The target is a DUF3298 and DUF4163 domain-containing protein from Pinirhizobacter, and the sequence used may represent one domain of it.

Target sequence: MMQRWLAVPASCAVLAACQGGHAPEATASMPSAAQHTQYSEPTLYTIEARLPKLKPDWSPLRQGLEAYVAQKKTNFLAGLKQPGAREQAHQLPWDLDLDIEVLGQAGRLVSVQAQGSSFTGGAHPSPILDTFTYDTQARRLVSLDDLFTDPAAAESALAAEARRQLLTRLDDNAPLASSAEAINDGTQPGQHHFDVFTLSPGHDGRAGNLTILFPPYQVAAYVAGTQTVDVPIRVFAPWLKPDYRDSFATP

The site consisted largely of loops, with contributions from strands and short helical stretches. The starting binder was a helical miniprotein of 89 residues.

Starting sequence: REKFPWVDFVVELLEEAGYKLSEENEKKLEELYDLSISDDDFYKKLLKIIEELIKELESQGNKYPALLKQLKEKHKFVEKKYKFFKAVQ

Here is the predicted structure of the unmutated complex.
């Protein structure tokens, strides 16, 4: 049924959308406008990606986000090359949906969040949650470790506070769908459990906390979605690099 | 059951949240297993039951906030697939 109907009206549009399997533009992205790219092949898939409007002097961030989107698109489209994948996608269409936002600037640090999903068949879409922190003075992305003079000590403190907060949610009026074992496992330090984080600046242009995000399954059942923990500044301040002190409010 | 992962996923969300289905809604979900994703009725009925579950949860206040959010996201996902399905007929 659907095979015959694919051949005619959407083939041209799909071919144009398939070009988006690599970066949408060969040239550098223009800094003055948010970008939205869509790619489709009739009855097989849809790709939607939205990038934020960035200041002109944030070109390293823009390039990093464009490369991130290109990699997600490439990986998604590569799945269609697997045996049987196109037949399955014809019956149950795939999609890739990405929405990238600048959450704000805290001192020299710009906090960026990518949210979305990748559906390639199966019971549910795979959630996508990634974050980026851009240092506007060093003009590069920074990791969680880059914030601290002693990353191992800082991560241990973050882990202990995150575990404490999440465990209290097991007893809430609307209890978190999880267990103490799942929370303990998903908050162990030294396992890249805190790589997804954001800064949310207040009116003073400084973040009041460090927000850690735990994607579905990491600390709770899928129904619980992404869990967030706002870590108070005093928990990690002993190890915060001087360069980043102005990114946070005073404890 | 493996043939219809979207219905199984709704059931999984409900089970993970500890939400007890009414006999009416349970029957409606079971009837979806008799349909194909090539049937227009599959999409209509799945959207309808998700909408009814959302309405039930909203009437209970904030008792199931995570489940409510996930059902709304699933509804949006199914709507997108239904629009795609209709566009290629």
């Amino acid at each position: 049924m659907m095979q015959r109907w694919l051949a005619v009206p959407a083939s041209c549009a799909v071919l144009a959308a398939c070009q988006g399997g690599h970066a949408p533009e060969a040239t550098a992205s223009m800094p003055s406008a948010a970008q939205h790219t869509q790619y489709s092949e009739p009855t097989l898939y849809t790709i939607e990606a939205r990038l934020p409007k960035l200041k002109p002097d944030w070109s390293p961030l823009r390039q990093g986000l464009e490369a991130y989107v290109a990699q997600k698109k490439t990986n998604f489209l590569a799945g269609l090359k697997q045996p049987g994948a196109r037949e399955q996608a014809h019956q149950l269409p795939w999609d890739l949906d990405l929405d990238i936002e600048v959450l704000g600037q805290a001192g020299r640090l710009v906090s960026v969040q990518a949210q979305g999903s990748s559906f390639t068949g199966g019971a549910h879409p795979s959630p996508i949650l990634d974050t980026f922190t851009y240092d506007t003075q060093a003009r590069r992305l920074v990791s969680l470790d880059d914030l601290f003079t002693d990353p191992a000590a800082a991560e241990s403190a973050l882990a202990a506070e995150a575990r404490r907060q999440l465990l209290t949610r097991l007893d809430d009026n609307a209890p978190l769908a999880s267990s103490a074992e799942a929370i303990n496992d998903g908050t162990q330090p030294g396992q890249h459990h805190f790589d997804v984080f954001t800064l949310s600046p207040g009116h003073d242009g400084r973040a009041g906390n460090l927000t850690i995000l735990f994607p579905p399954y990491q600390v709770a059942a899928y129904v619980a979605g992404t869990q967030t923990v706002d870590v108070p500044i005093r928990v990690f301040a002993p190890w915060l690099k001087p360069d980043y002190r102005d990114s946070f409010a005073t404890p | 059951r493996e043939k219809f992962p979207w219905v199984d996923f709704v059931v999984e969300l409900l089970e993970e949240a500890g939400y007890k289905l009414s006999e009416e809604n349970e029957k409606k979900l079971e009837e979806l297993y008799d349909l194909s994703i090539s049937d227009d009725d599959f999409y209509k009925k799945l959207l309808k039951i998700i909408e009814e579950l959302i309405k039930e949860l909203e009437s209970q206040g904030n008792k199931y906030p995570a489940l409510l959010k996930q059902l709304k996201e699933k509804h949006k996902f199914v709507e997108k697939k239904y629009k795609f399905f209709k566009a290629v007929q």

The binder's first helix lay against target G122 to H124 and A221 to V223. Its fourth helix ran from target A174 and V223 past F119 and P125 to P93 and the acidic D95. All structures, and all verdicts on whether binding rose, fell or held steady, came from calculation rather than experiment. Each trial was compared with the template, the best design up to that point.

The first trial, L71F in the fourth helix, left predicted binding about the same. Neither side chain made steady contact with the target. The pose shifted, giving binder Q70 a hydrogen bond to the backbone of target Y222 while binder I37 lost target Q91. The replacement was not kept.

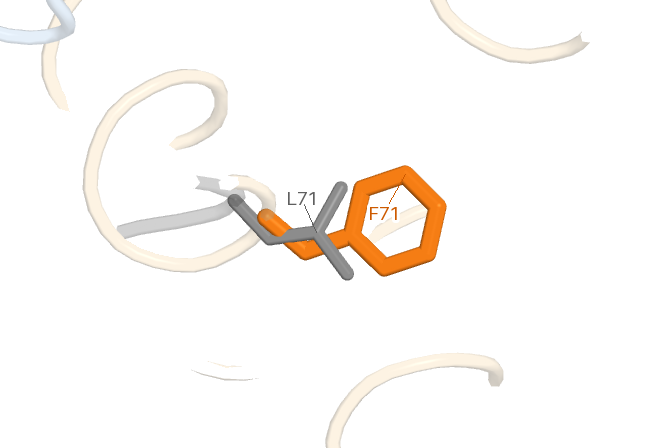
L71F, with no target residue near enough to draw; close-ups show the old side chain in gray, the new in orange and target residues in blue. Here and below, any dashes link polar atoms that lie close in one sampled model; a bond that most other predictions lack is treated as absent in the text.

With K63E/K81R, computed binding went down. Binder K63, in a loop, had only grazed target A174. Binder K81, in the fourth helix, had lain against target P93 and F119, hydrogen-bonded to the backbone of P93 and W94, and formed a salt bridge with D95. The variant could not be placed reliably. Arginine keeps the charge, but its broader tip may have fitted poorly, although K63E could also have been responsible.

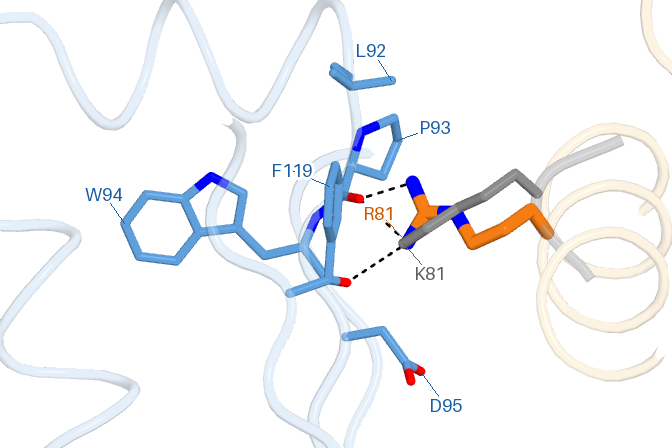
K81R with target L92, P93, W94, D95 and F119.

V10I, in the first helix, was favored by the calculation and became the template. Neither residue touched the target steadily. The pose moved, with binder K74 gaining a hydrogen bond to the backbone of target A123 and binder W6 leaving target F119. The extra methyl group may have acted indirectly, through the binder's own packing.

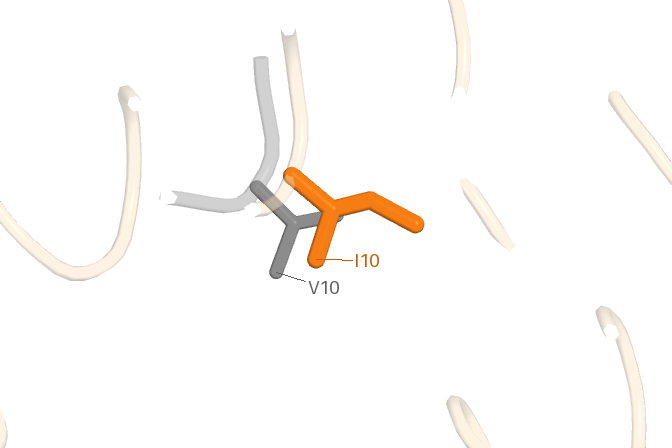
V10I, with no target residue close enough to be drawn.

K74H, in the fourth helix, made predicted binding much stronger and was carried forward. The lysine's hydrogen bond to target A123 gave way to a faint touch from histidine, so the contacts do not explain the gain. A compact, mostly neutral ring may suit this uncharged loop better than a long, charged side chain.

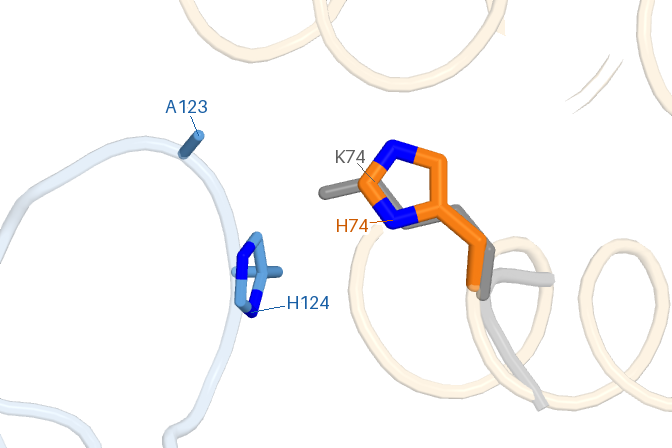
K74H beside target A123 and H124.

The E16R/A17Q variant was expected to be a far weaker binder. In the first helix, E16 had packed against target A221 and V223 and hydrogen-bonded to the backbone of Y222 and V223, while binder A17 also touched V223. No dependable pose remained. Arginine cannot accept hydrogen bonds as a carboxylate does, and glutamine needs more room than alanine, so either could have contributed.

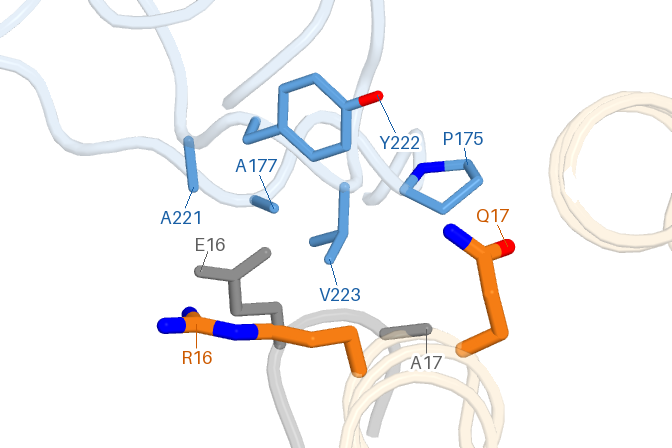
E16R/A17Q with target P175, A177, A221, Y222 and V223.

For L67R, computed binding fell sharply. This fourth-helix leucine had rested on target V223, and the arginine variant had no convincing placement. Putting a charge into a hydrophobic contact was the likely cost.

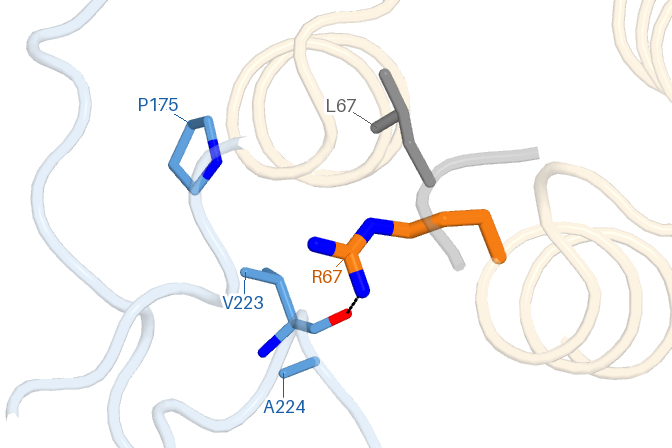
L67R near target P175, V223 and A224.

K81E was strongly disfavored by the calculation. In the template, the lysine lay along target L92 and F119, hydrogen-bonded to the backbone of P93 and paired with D95. The variant's pose was uncertain. Glutamate would remove both polar interactions and face D95 with a like charge, which plausibly explains the loss.

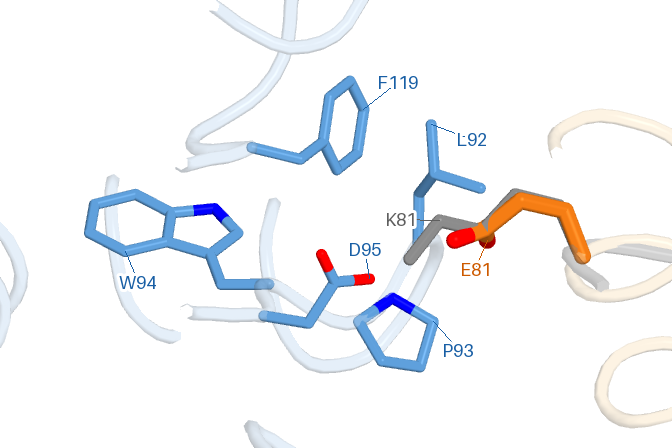
K81E, laid onto the template's pose, with target L92, P93, W94, D95 and F119.

With W6Q/F84E, predicted binding was stronger, and both replacements entered the template. Binder W6 had packed against target L92 and A123 and hydrogen-bonded to the backbone of G122, whereas glutamine only brushed L92 and A123. At binder position 84, glutamate kept the phenylalanine's contact with target P93 but brought a like charge near D95. These contacts do not account for the improvement, and neither replacement can be credited alone.

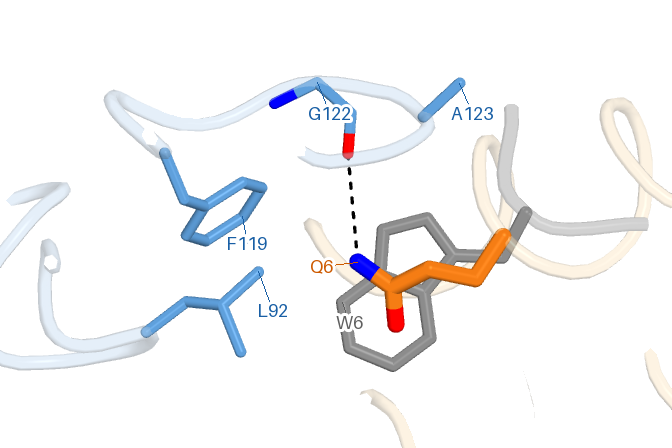
W6Q with target L92, F119, G122 and A123.

F42L, in the third helix, made no appreciable difference to computed binding and was dropped. Neither side chain had a lasting contact with the target, consistent with a position outside the interface.

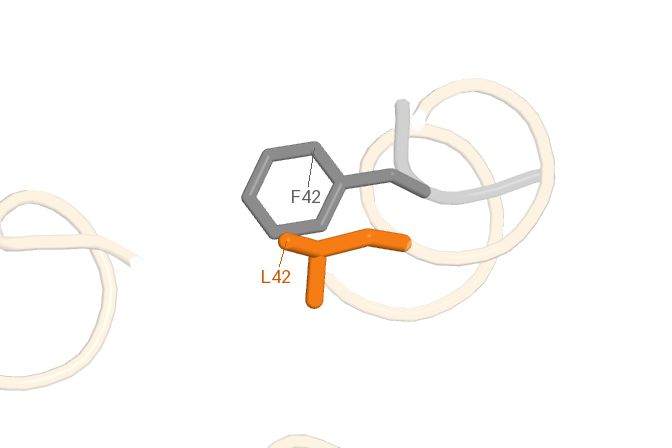
F42L, with no target residue within drawing distance.

E12M/F42L also left predicted binding essentially unchanged. In the first helix, E12 had skimmed target Y217, and methionine instead settled against Y222 as the pose shifted. Binder position 42 still made no steady contact. The added hydrophobic contact brought no net benefit, and the template stayed as it was.

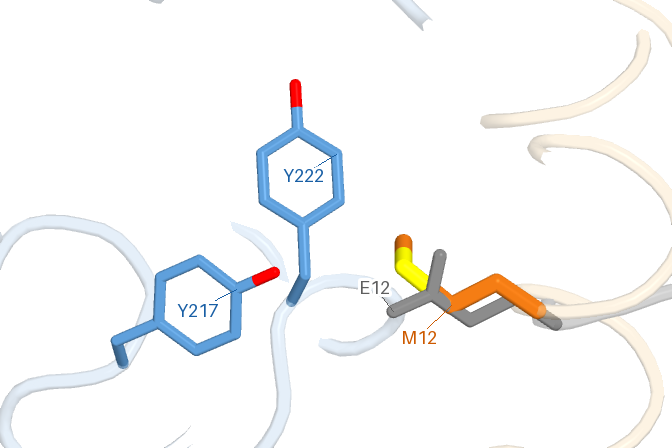
E12M beside target Y217 and Y222.

P5F/F77W sent computed binding steeply down. Binder P5 had sat against target G122 and A123, and binder F77 against target F119 and P125. With both enlarged, the binder could not be positioned with confidence. Crowding of a close fit is a reasonable inference, but it cannot be assigned to either position.

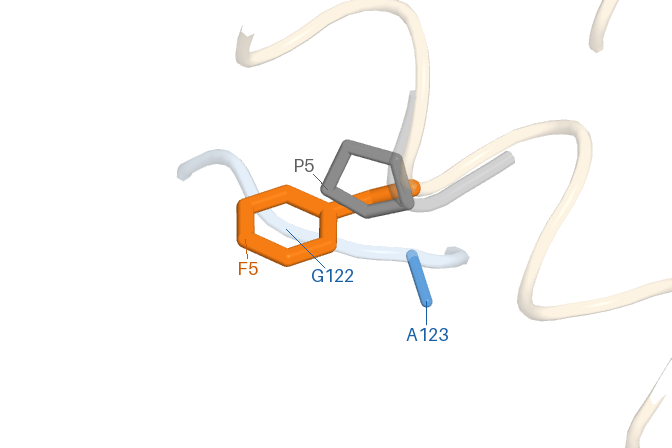
P5F, laid onto the template's pose, with target G122 and A123.

H74W gave what was expected to be a weaker binder. Tryptophan hydrogen-bonded to the backbone of target A123, which histidine had scarcely reached, and a shift in pose brought binder L13 onto target Y222. Both lysine and tryptophan made that bond, yet both fared worse than histidine. A smaller side chain may matter more here than the bond.

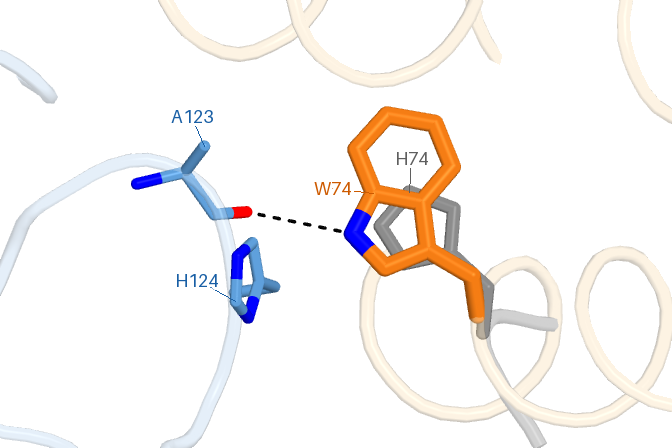
H74W beside target A123 and H124.

The calculation disfavored Q6F/K80D. Phenylalanine at binder position 6 packed against target L92, F119 and A123, more fully than glutamine had. In the fourth helix, however, K80 had formed a salt bridge with target D95, and aspartate made no steady contact. The lost charge pair may have outweighed the new packing, though the two effects were not separated.

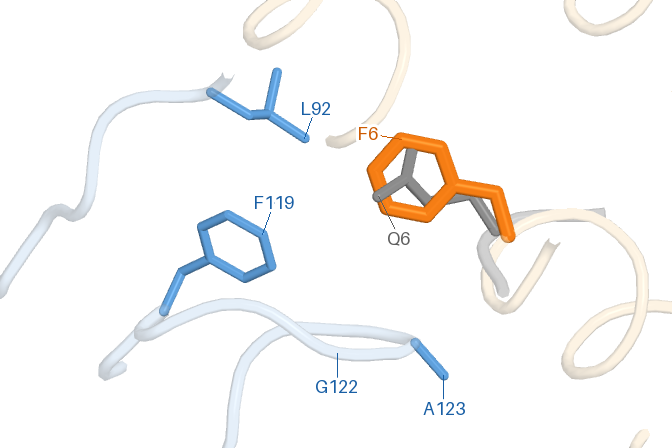
Q6F with target L92, F119, G122 and A123.

For Q6L/N62V, predicted binding was weaker. Leucine, like glutamine, made only glancing contact with target L92 and A123. In a binder loop, valine lost the light touch of N62 on target A174, while the shifted pose brought binder I37 against target Q91. These small changes offer no clear explanation.

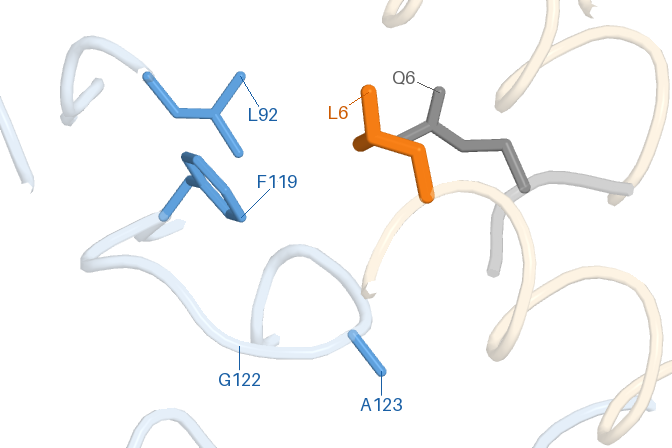
Q6L with target L92, F119, G122 and A123.

E16Y lowered computed binding greatly. Tyrosine still packed against target V223 but lost the contact with A221 and the hydrogen bonds to the backbone of Y222 and V223. Binder P65 and L67 also came away from target A174 and V223, respectively. The carboxylate probably anchored this end of the interface in a way that an aromatic ring could not.

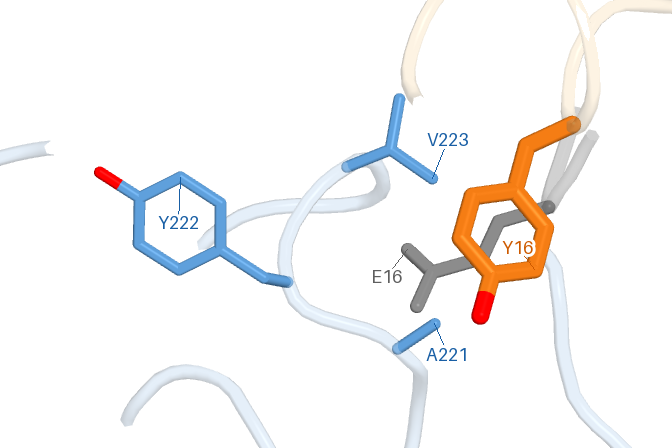
E16Y with target A221, Y222 and V223.

E16R, this time alone, was heavily disfavored by the calculation. No reliable pose survived the removal of the glutamate that had gripped target A221 to V223. This replacement was therefore damaging even without A17Q. Together with the tyrosine result, it suggests that the target backbone here needs a compact hydrogen-bond acceptor.

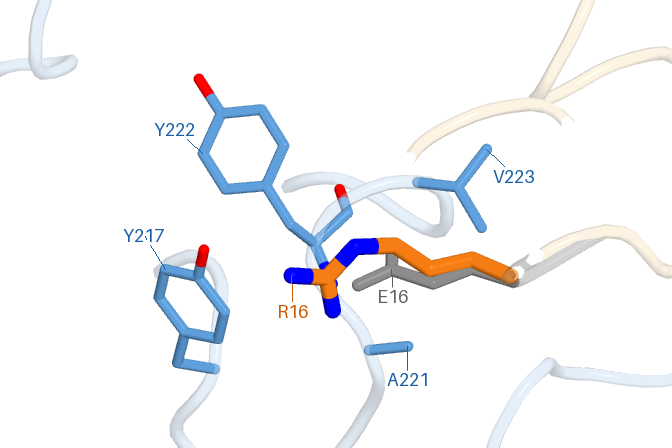
E16R, laid onto the template's pose, with target Y217, A221, Y222 and V223.

With Q70L, in the fourth helix, predicted binding was much weaker. Glutamine had hydrogen-bonded to the backbone of target Y222 while packing against V223. Leucine touched both residues but could not make the bond, and binder P65 lost target A174. Hydrophobic contact apparently did not compensate for leaving a backbone group without its partner.

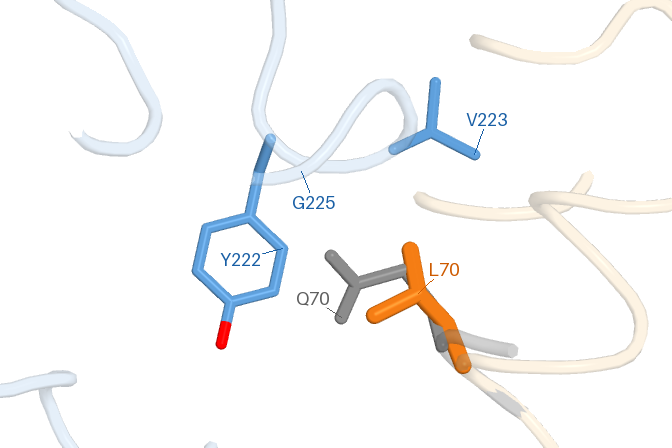
Q70L with target Y222, V223 and G225.

L13N, in the first helix, was expected to bind far more weakly. Leucine had packed against target V223, and the asparagine variant had no trustworthy pose. A shorter, polar side chain probably covered the valine poorly, echoing the result at binder L67.

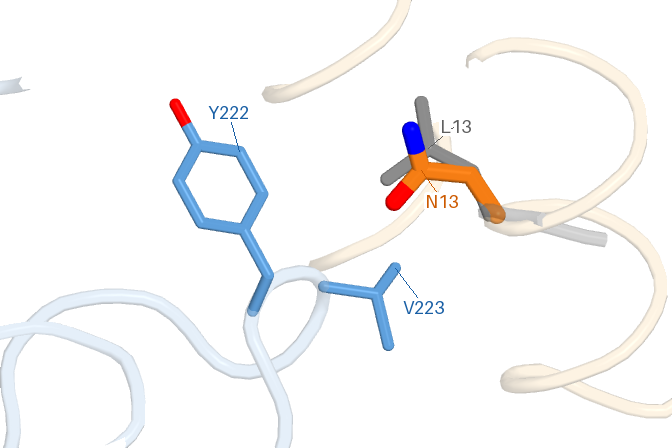
L13N beside target Y222 and V223.

The best design overall combined V10I, K74H and W6Q/F84E. Its predicted binding was far stronger than that of the starting design, and its interface was modelled with confidence.

Final sequence: REKFPQVDFIVELLEEAGYKLSEENEKKLEELYDLSISDDDFYKKLLKIIEELIKELESQGNKYPALLKQLKEHHKFVEKKYKEFKAVQ

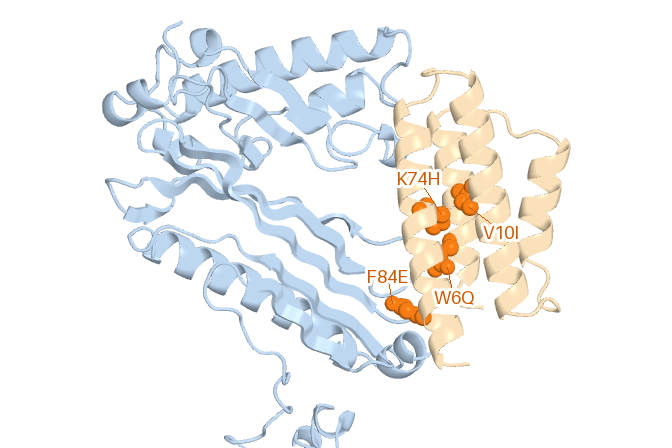
The final complex, with the target in pale blue, the binder in pale orange and side chains that differ from the start as orange spheres.

The predictions favor a binder that surrounds target V223 with nonpolar side chains, notably L13 and L67, while E16 and Q70 hydrogen-bond to the neighboring target backbone. Near target D95 they favor lysine at binder position 81 and, less certainly, at 80. Between these regions, binder P5, F9 and F77 cover target G122 to P125 and F119, although none was tested alone. Histidine was preferred at binder position 74 and isoleucine at 10, while Q6 and E84 were supported only as a pair.

The calculations argue against polar or charged replacements for the leucines on target V223, against giving up the backbone hydrogen bonds of binder E16 and Q70, and against an acid at binder position 81. Extra bulk also calls for caution: tryptophan at binder position 74, and the joint enlargement of positions 5 and 77, both weakened predicted binding.